Substitutions in a nanobody against a DUF7455 domain-containing protein

The surface this nanobody covers on its target, a DUF7455 domain-containing protein, includes a loop in which charged residues sit among cysteines, strands bearing leucines, a phenylalanine and a glutamate, and part of a helix. All structures and binding effects described here are computed predictions, and none has been measured.

Target sequence: MTTAVATRELTAMDRCDRCGAQAYVRVVLESSGGELLFCGHHARQHEPQLRSKAAEWQDETGRLRETPAMAAE

Starting nanobody: QVQLVESGGGSVQAGGSLRLSCAASGSDLYNIFLAWFRQAPGKGREGVAVITYRAVYADAVKGRFTISQDNAKNTLYLQMNSLKPEDTAMYYCAAVTLAYFVRGSLKAADYQYWGQGTQVTVSS

In silico complex, binder last:
Amino acid sequence: MTTAVATRELTAMDRCDRCGAQAYVRVVLESSGGELLFCGHHARQHEPQLRSKAAEWQDETGRLRETPAMAAE
Amino acid sequence: QVQLVESGGGSVQAGGSLRLSCAASGSDLYNIFLAWFRQAPGKGREGVAVITYRAVYADAVKGRFTISQDNAKNTLYLQMNSLKPEDTAMYYCAAVTLAYFVRGSLKAADYQYWGQGTQVTVSS
């Protein structure tokens, strides 16, 4: 059996751990398998230091370019 | 590395207020999260409050304590109102880096850096 952190779609209930805005990036940490959630801004800000420490970097920022009821951006 | 220095402790009568401060210094301070813990004599360290974009409090302090943070000064605060004798403890500032983050955790084992503590004594 392969044990992997379950990938899930992010929703409006998922909030950036830095600022509380809607999260579009989910990071799974190599250290613990724990989760960090970021908005697009904070994901970009922390990526240089954090990407190499991530077991998974789930980037849904492409959804910001979709037309989800004109709420993007 | 991160260095944490608490201040603002003291003695106060029950019903009183104190405001604790924690000054953080070192490298990469925007990559940490901060929390308050306390330890009463003969007990383990107990999580009091943690803040990110919102605060999470231990049940024993909800409605009486307020955690806040001044990112410009890298300073964490704990406003303690309606103090009770059971709040008597050494209060510690604690920090964790993004790489080891656990959201909302009040568990001491989830924190990497610790200050020296500041004593709060509440007399009846």

Residues are numbered sequentially along each chain, without an antibody numbering scheme. Each candidate is made from the working design, the best so far, and compared with it.

Q: What does R103L do in the binder's CDR3?

A: It is expected to reduce affinity greatly. Binder Arg103 forms salt bridges with target Asp17 and Glu35, and with leucine there the nanobody has no reliable modelled position on the target. A short, uncharged side chain presumably leaves both acids without their partner.

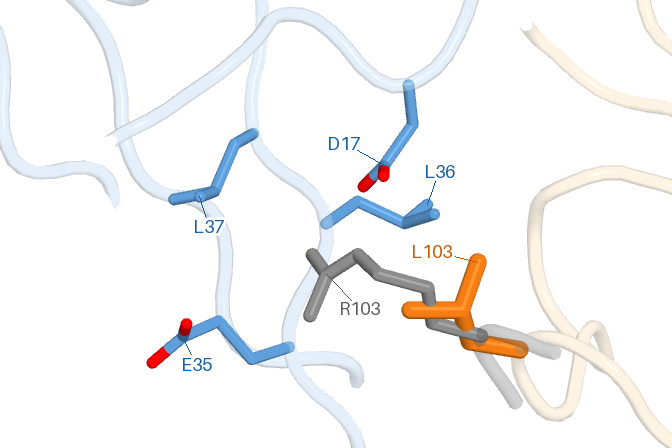
R103L beside target Asp17 and Glu35, with the old side chain in gray, the new one in orange and target residues in blue. In every panel, a dashed line is a polar contact in that particular model; the discussion ignores those that don't recur across predictions.

Q: How does N31M+Y53L+F101K, with a substitution in each CDR, fare?

A: This candidate is predicted to bind far more weakly. In the working design, binder Asn31 hydrogen-bonds to target His46, Tyr53 lies against the target loop running from Arg15 to Gly20, and Phe101 rests on target Asp17 and Leu36. No dependable complex emerges after the change. Removing two aromatic rings may be costly, but the three effects cannot be separated.

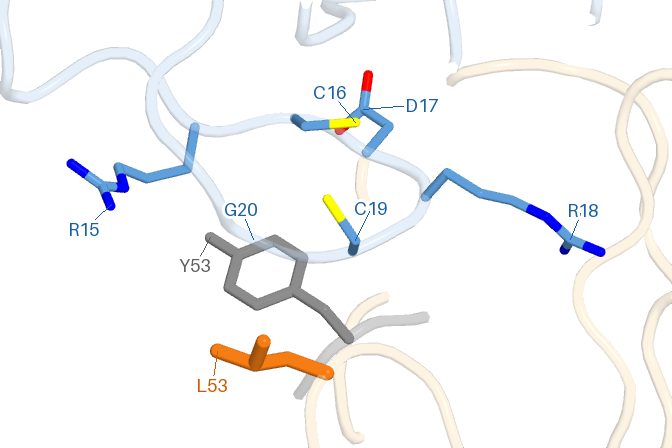
Y53L beside the target loop from Arg15 to Gly20.

Q: What follows from F33R in CDR1?

A: The calculation strongly disfavors it. Binder Phe33 sits against target Asp17 and Arg18, and the arginine variant cannot be placed with confidence. Although arginine could in principle pair with the aspartate, it would also bring positive charge near Arg18 and give up a flat packing surface.

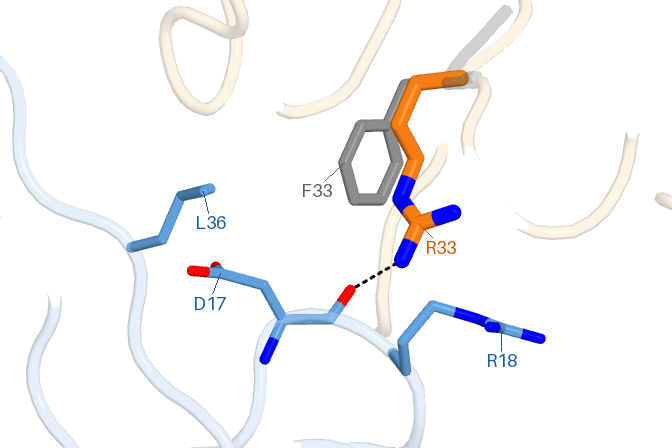
F33R with target Asp17, Arg18 and Leu36.

Q: What happens with R103G?

A: A large drop in affinity is predicted. Glycine has no side chain to reach target Asp17 and Glu35, and the binding arrangement becomes uncertain. It may also loosen CDR3, but the similar result with leucine suggests the missing salt bridges as a shared cause.

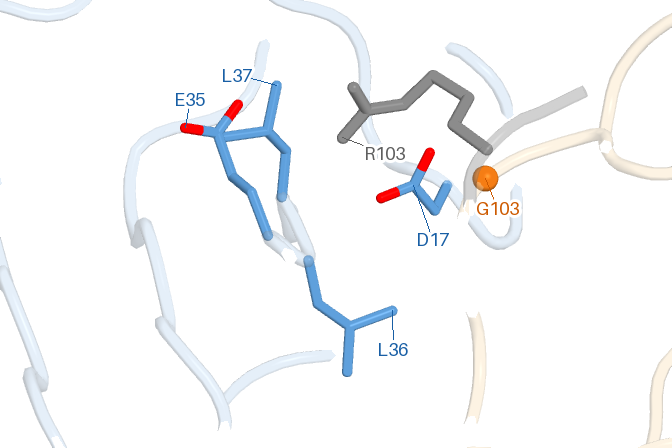
R103G with target Asp17, Glu35, Leu36 and Leu37.

Q: How does Y53F in CDR2 compare?

A: Predicted affinity is about the same, so the starting nanobody remains the working design. Phenylalanine covers target Arg15, Cys16, Asp17, Cys19 and Gly20 just as tyrosine does. The ring appears to do the work, with little help from the hydroxyl.

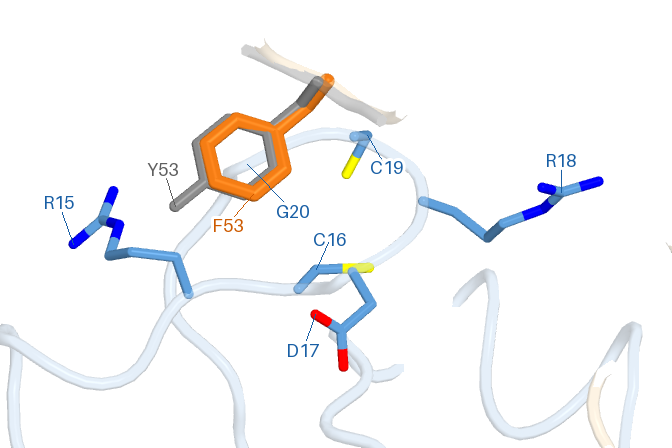
Y53F against target residues Arg15 to Gly20.

Q: What is the effect of I32M+Y53F+L98H?

A: The combination is expected to enhance affinity, and it becomes the working design. In CDR1, Met32 keeps the backbone hydrogen bond that isoleucine makes to target Arg18, while binder Phe53 preserves the loop contacts. In CDR3, His98 retains leucine's contacts with target Leu36, Phe38 and His46, adds packing against Arg18 and Leu50, and hydrogen-bonds to Arg18 in this model. Meanwhile, binder Tyr30 loses its backbone bond to target Arg18 and its contact with Gln45.

Histidine's polar ring plausibly suits a spot where hydrophobic and polar residues meet, but its contribution is not isolated from those of the other substitutions.

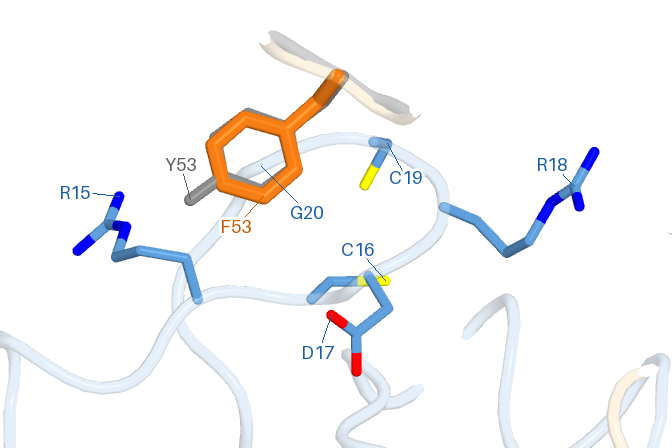
Y53F, one of the three substitutions, with target Arg15 to Gly20.

Q: What does R103H do to this working design?

A: It is predicted to bind much more weakly. Here binder Arg103 hydrogen-bonds to the backbone of target Glu35 as well as pairing with the Asp17 and Glu35 side chains. Histidine, shorter and mostly uncharged at neutral pH, probably cannot do the same, and the model finds no convincing placement.

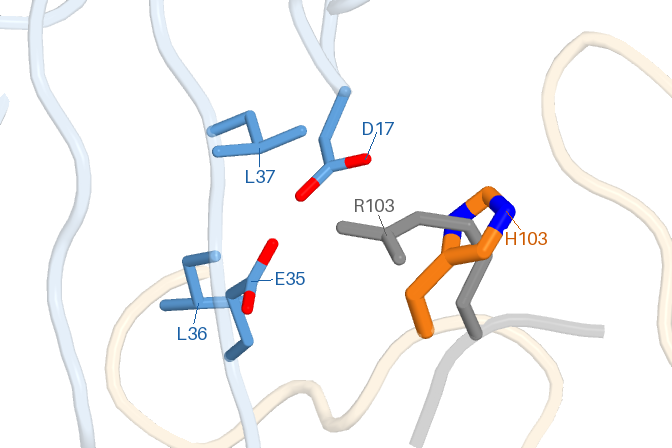
R103H near target Asp17, Glu35, Leu36 and Leu37.

Q: What comes of F33M+F53E+Y100H?

A: This set is strongly disfavored by the calculation. Beforehand, binder Phe33 contacts target Asp17, Arg18 and Leu36, Phe53 covers the cysteine-bearing loop, and Tyr100 in CDR3 touches target Ser31. The new complex is too uncertain for its contacts to be read. A glutamate near target Asp17 could be repelled, though any of the substitutions may contribute.

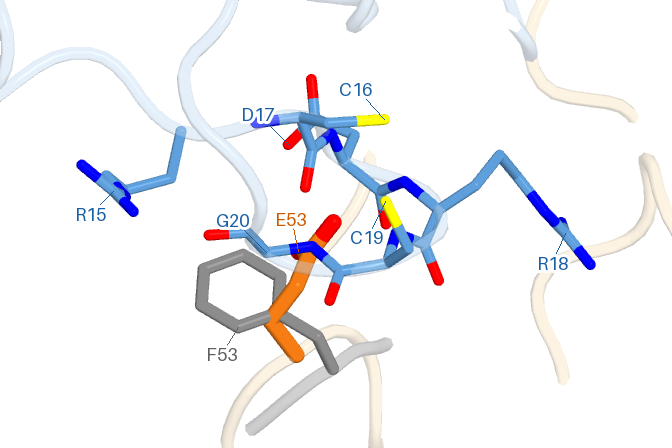
F53E laid onto the earlier design's pose, beside target Arg15 to Gly20.

Q: And Y100H on its own?

A: Computed affinity is essentially unchanged, and the substitution is not carried forward. Histidine rests on target Ser31 as tyrosine does, and binder Tyr30 picks up a contact with target Gln49. This suggests that the previous candidate's loss comes mainly from position 33, position 53 or both.

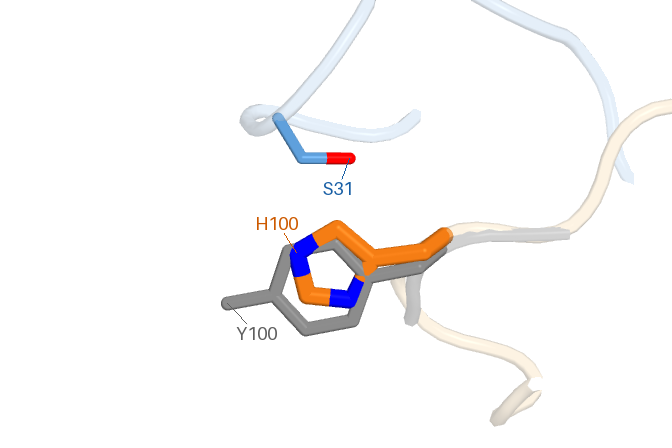
Y100H next to target Ser31.

Q: How does Y30R in CDR1 turn out?

A: The candidate is predicted to bind more tightly and becomes the working design. Binder Tyr30 only grazes target Arg18 and His46, whereas Arg30 makes a backbone hydrogen bond to Arg18. A backbone bond does not require arginine, so the contacts explain the gain only in part. A flexible, charged side chain may suit this position better than a loosely seated ring.

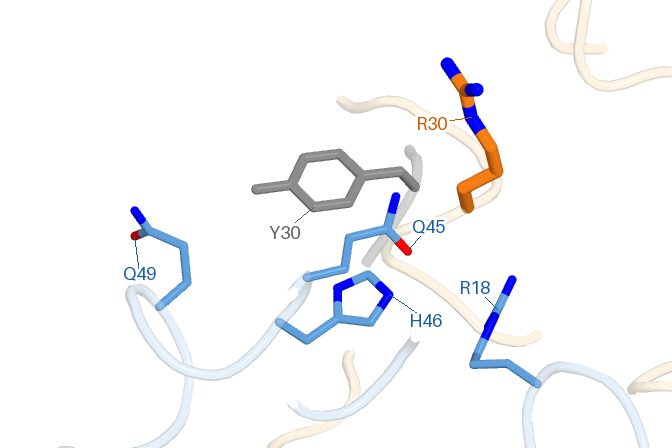
Y30R with target Arg18, Gln45, His46 and Gln49.

Q: What about R30K at the same position?

A: Expected affinity stays about level, and Arg30 is retained. Lysine makes only glancing contact with target Arg18, Gln45 and His46, without the backbone bond. That bond therefore seems unlikely to be the whole advantage over tyrosine, and the length or positive charge shared by lysine and arginine may matter more.

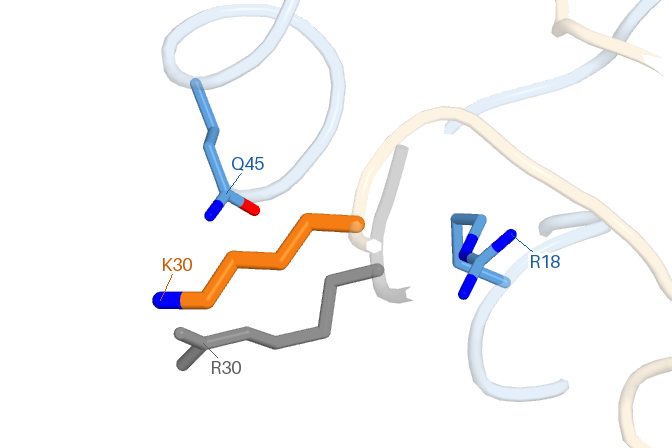
R30K near target Arg18 and Gln45.

Q: What does H98S+A99Y+Y100L do in CDR3?

A: It is expected to reduce affinity sharply. Binder His98 lies against target Arg18, Leu36, Phe38, His46 and Leu50, while the smaller serine only hydrogen-bonds to His46 and touches Leu50. Binder Ala99 has a backbone bond to target Ser31 and contacts Lys53; tyrosine loses that bond and leans on Leu50 and Lys53. Leu100 gives up tyrosine's contact with target Ser31 and finds no lasting replacement.

Elsewhere, binder Asn31 gains contact with target His46, but Phe53 loses target Cys16, Asp17 and Cys19. The combined change in CDR3 seems to disturb how CDR2 sits too.

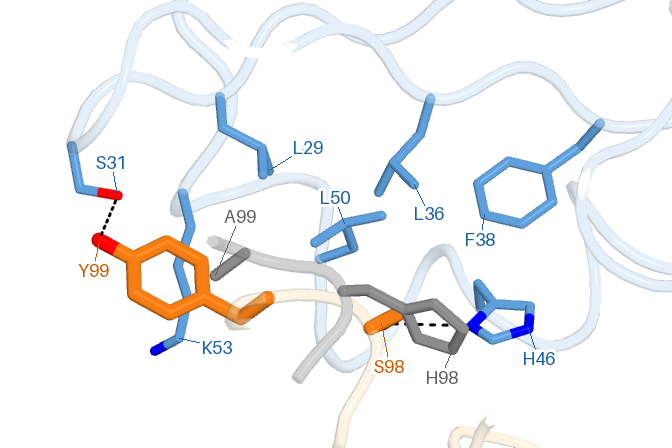
H98S and A99Y among target Ser31, Leu36, Phe38, His46, Leu50 and Lys53.

Q: How does R103H fare with Arg30 now in the binder?

A: Much weaker binding is again predicted. Arginine's salt bridges to target Asp17 and Glu35 and its bond to the Glu35 backbone are removed, and no trustworthy complex results. The change in CDR1 evidently does not compensate.

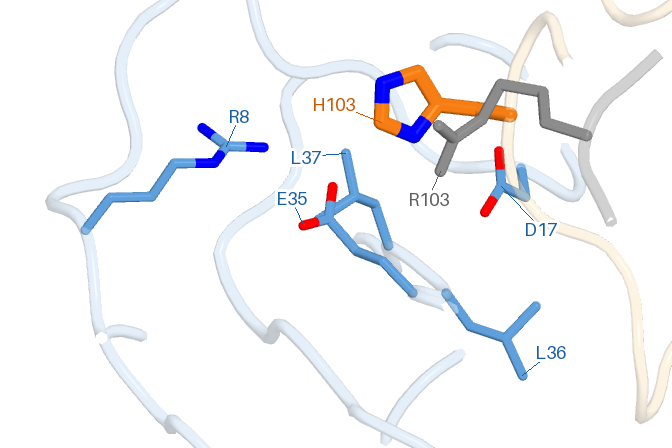
R103H with target Arg8, Asp17, Glu35, Leu36 and Leu37.

Q: What is the result of L29N+F53V+H98L?

A: The calculation disfavors it heavily. In CDR1, binder Leu29 brushes target Arg18, and asparagine has no consistent contact. Val53 reaches only Asp17 and Gly20 of the target loop that phenylalanine covers. Leu98 keeps target Leu36, His46 and Leu50 but lacks histidine's contacts with Arg18 and Phe38. Thinner packing at both patches is a likely cause, though each substitution's share is unknown.

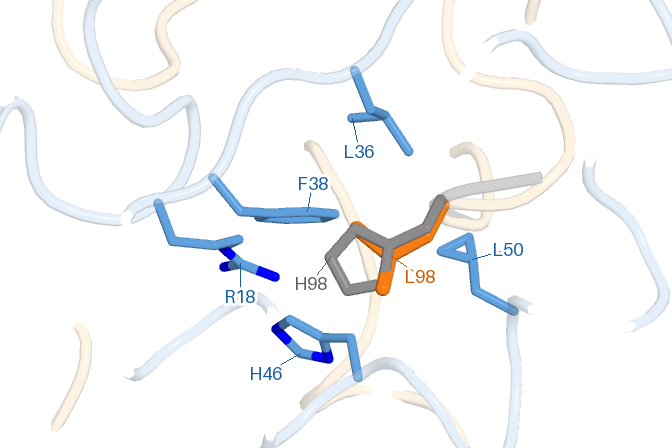
H98L among target Arg18, Leu36, Phe38, His46 and Leu50.

Q: What does A99Y do alone?

A: It is predicted to bind more weakly, though the loss is smaller than with H98S+A99Y+Y100L. Tyrosine keeps alanine's backbone bond to target Ser31 and its contact with Lys53, and adds a backbone bond to Ser32, a hydrogen bond to Lys53 and packing against Leu50. These richer contacts do not explain the result. Fitting the bulky ring may carry a cost in strain or in burying polar groups.

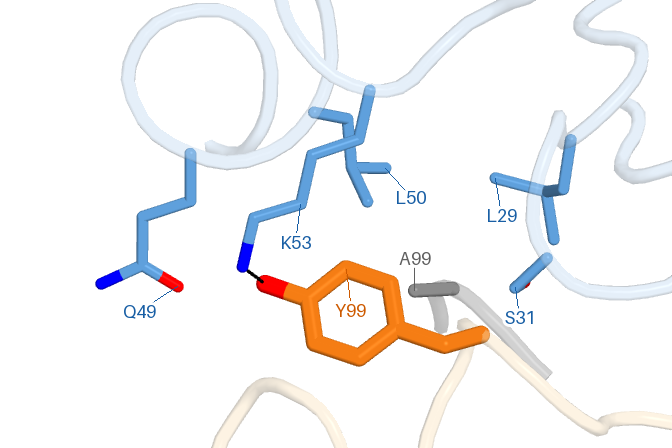
A99Y with target Leu29, Ser31, Gln49, Leu50 and Lys53.

Q: Where does N31Q in CDR1 lead?

A: Predicted binding is much the same, so the working design keeps Asn31. Asparagine lightly touches target His46, while the longer glutamine rests against target Gln49. Shifting this amide's contact along the target appears to matter little.

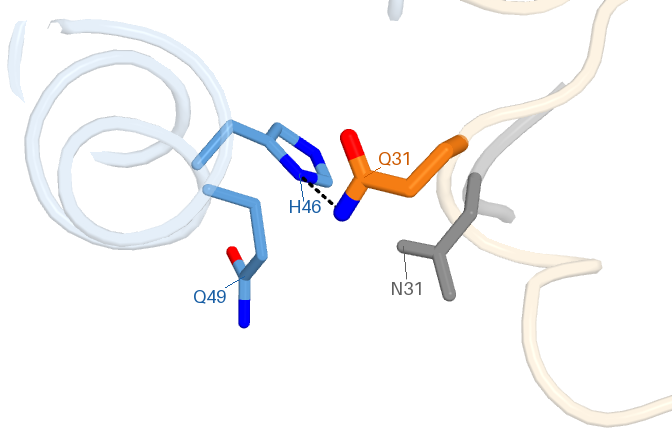
N31Q beside target His46 and Gln49.

Q: What happens with R103W?

A: It is expected to reduce affinity greatly. Tryptophan is large but has no positive charge for target Asp17 and Glu35, and the nanobody's placement becomes unreliable. Taken with leucine, glycine and histidine, it suggests that this position depends on arginine's charge and reach, which bulk cannot replace.

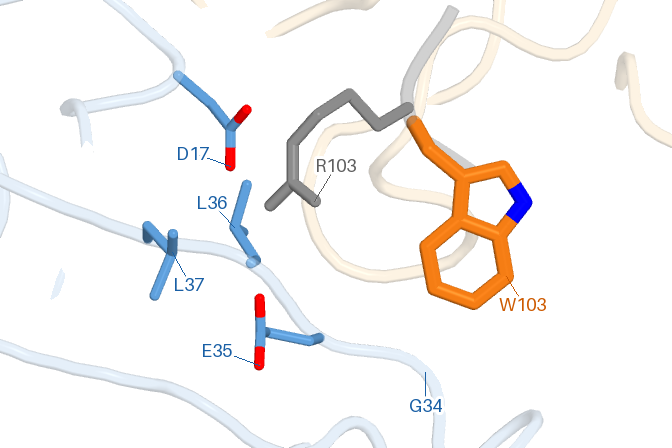
R103W laid onto the earlier design's pose, near target Asp17 and Gly34 to Leu37.

The best design overall carries Y30R+I32M+Y53F+L98H. It is predicted to bind more tightly than the starting nanobody, and its interface is modelled with confidence.

Final sequence: QVQLVESGGGSVQAGGSLRLSCAASGSDLRNMFLAWFRQAPGKGREGVAVITFRAVYADAVKGRFTISQDNAKNTLYLQMNSLKPEDTAMYYCAAVTHAYFVRGSLKAADYQYWGQGTQVTVSS

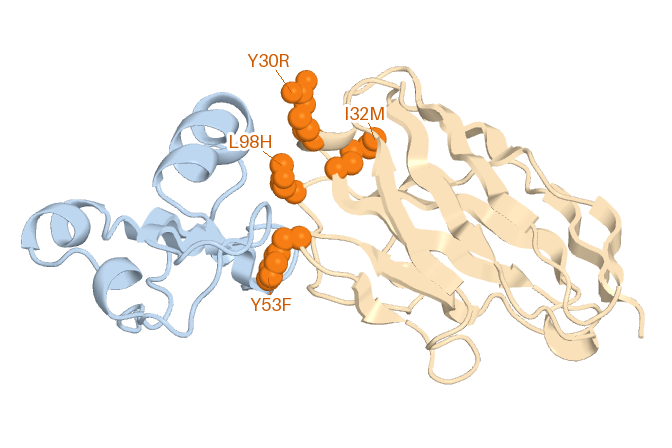
The whole final complex, with the target in pale blue, the binder in pale orange and side chains that differ from the start as orange spheres.

Against this target, the predictions most clearly favor arginine at binder position 103, paired with target Asp17 and Glu35. They also favor aromatic rings around the target's cysteine-bearing loop: phenylalanine at 33, and either phenylalanine or tyrosine at 53. Binder Phe101 covers target Asp17 and Leu36, and His98 spans Arg18 and the patch of Leu36, Phe38, His46 and Leu50. Both look worth keeping, although the evidence for them, and for needing a ring at 53, comes from combined substitutions.

Around this core, the calculation prefers arginine or lysine to tyrosine at binder position 30, and small alanine to tyrosine at 99. Position 32 bonds to target Arg18 through the backbone with either isoleucine or methionine, while glutamine at 31 and histidine at 100 are tolerated. The predictions argue against removing the charge at 103, putting charged residues in place of the rings around target Asp17, shrinking the side chains at 53 and 98, or adding bulk at 99 merely to gain contacts.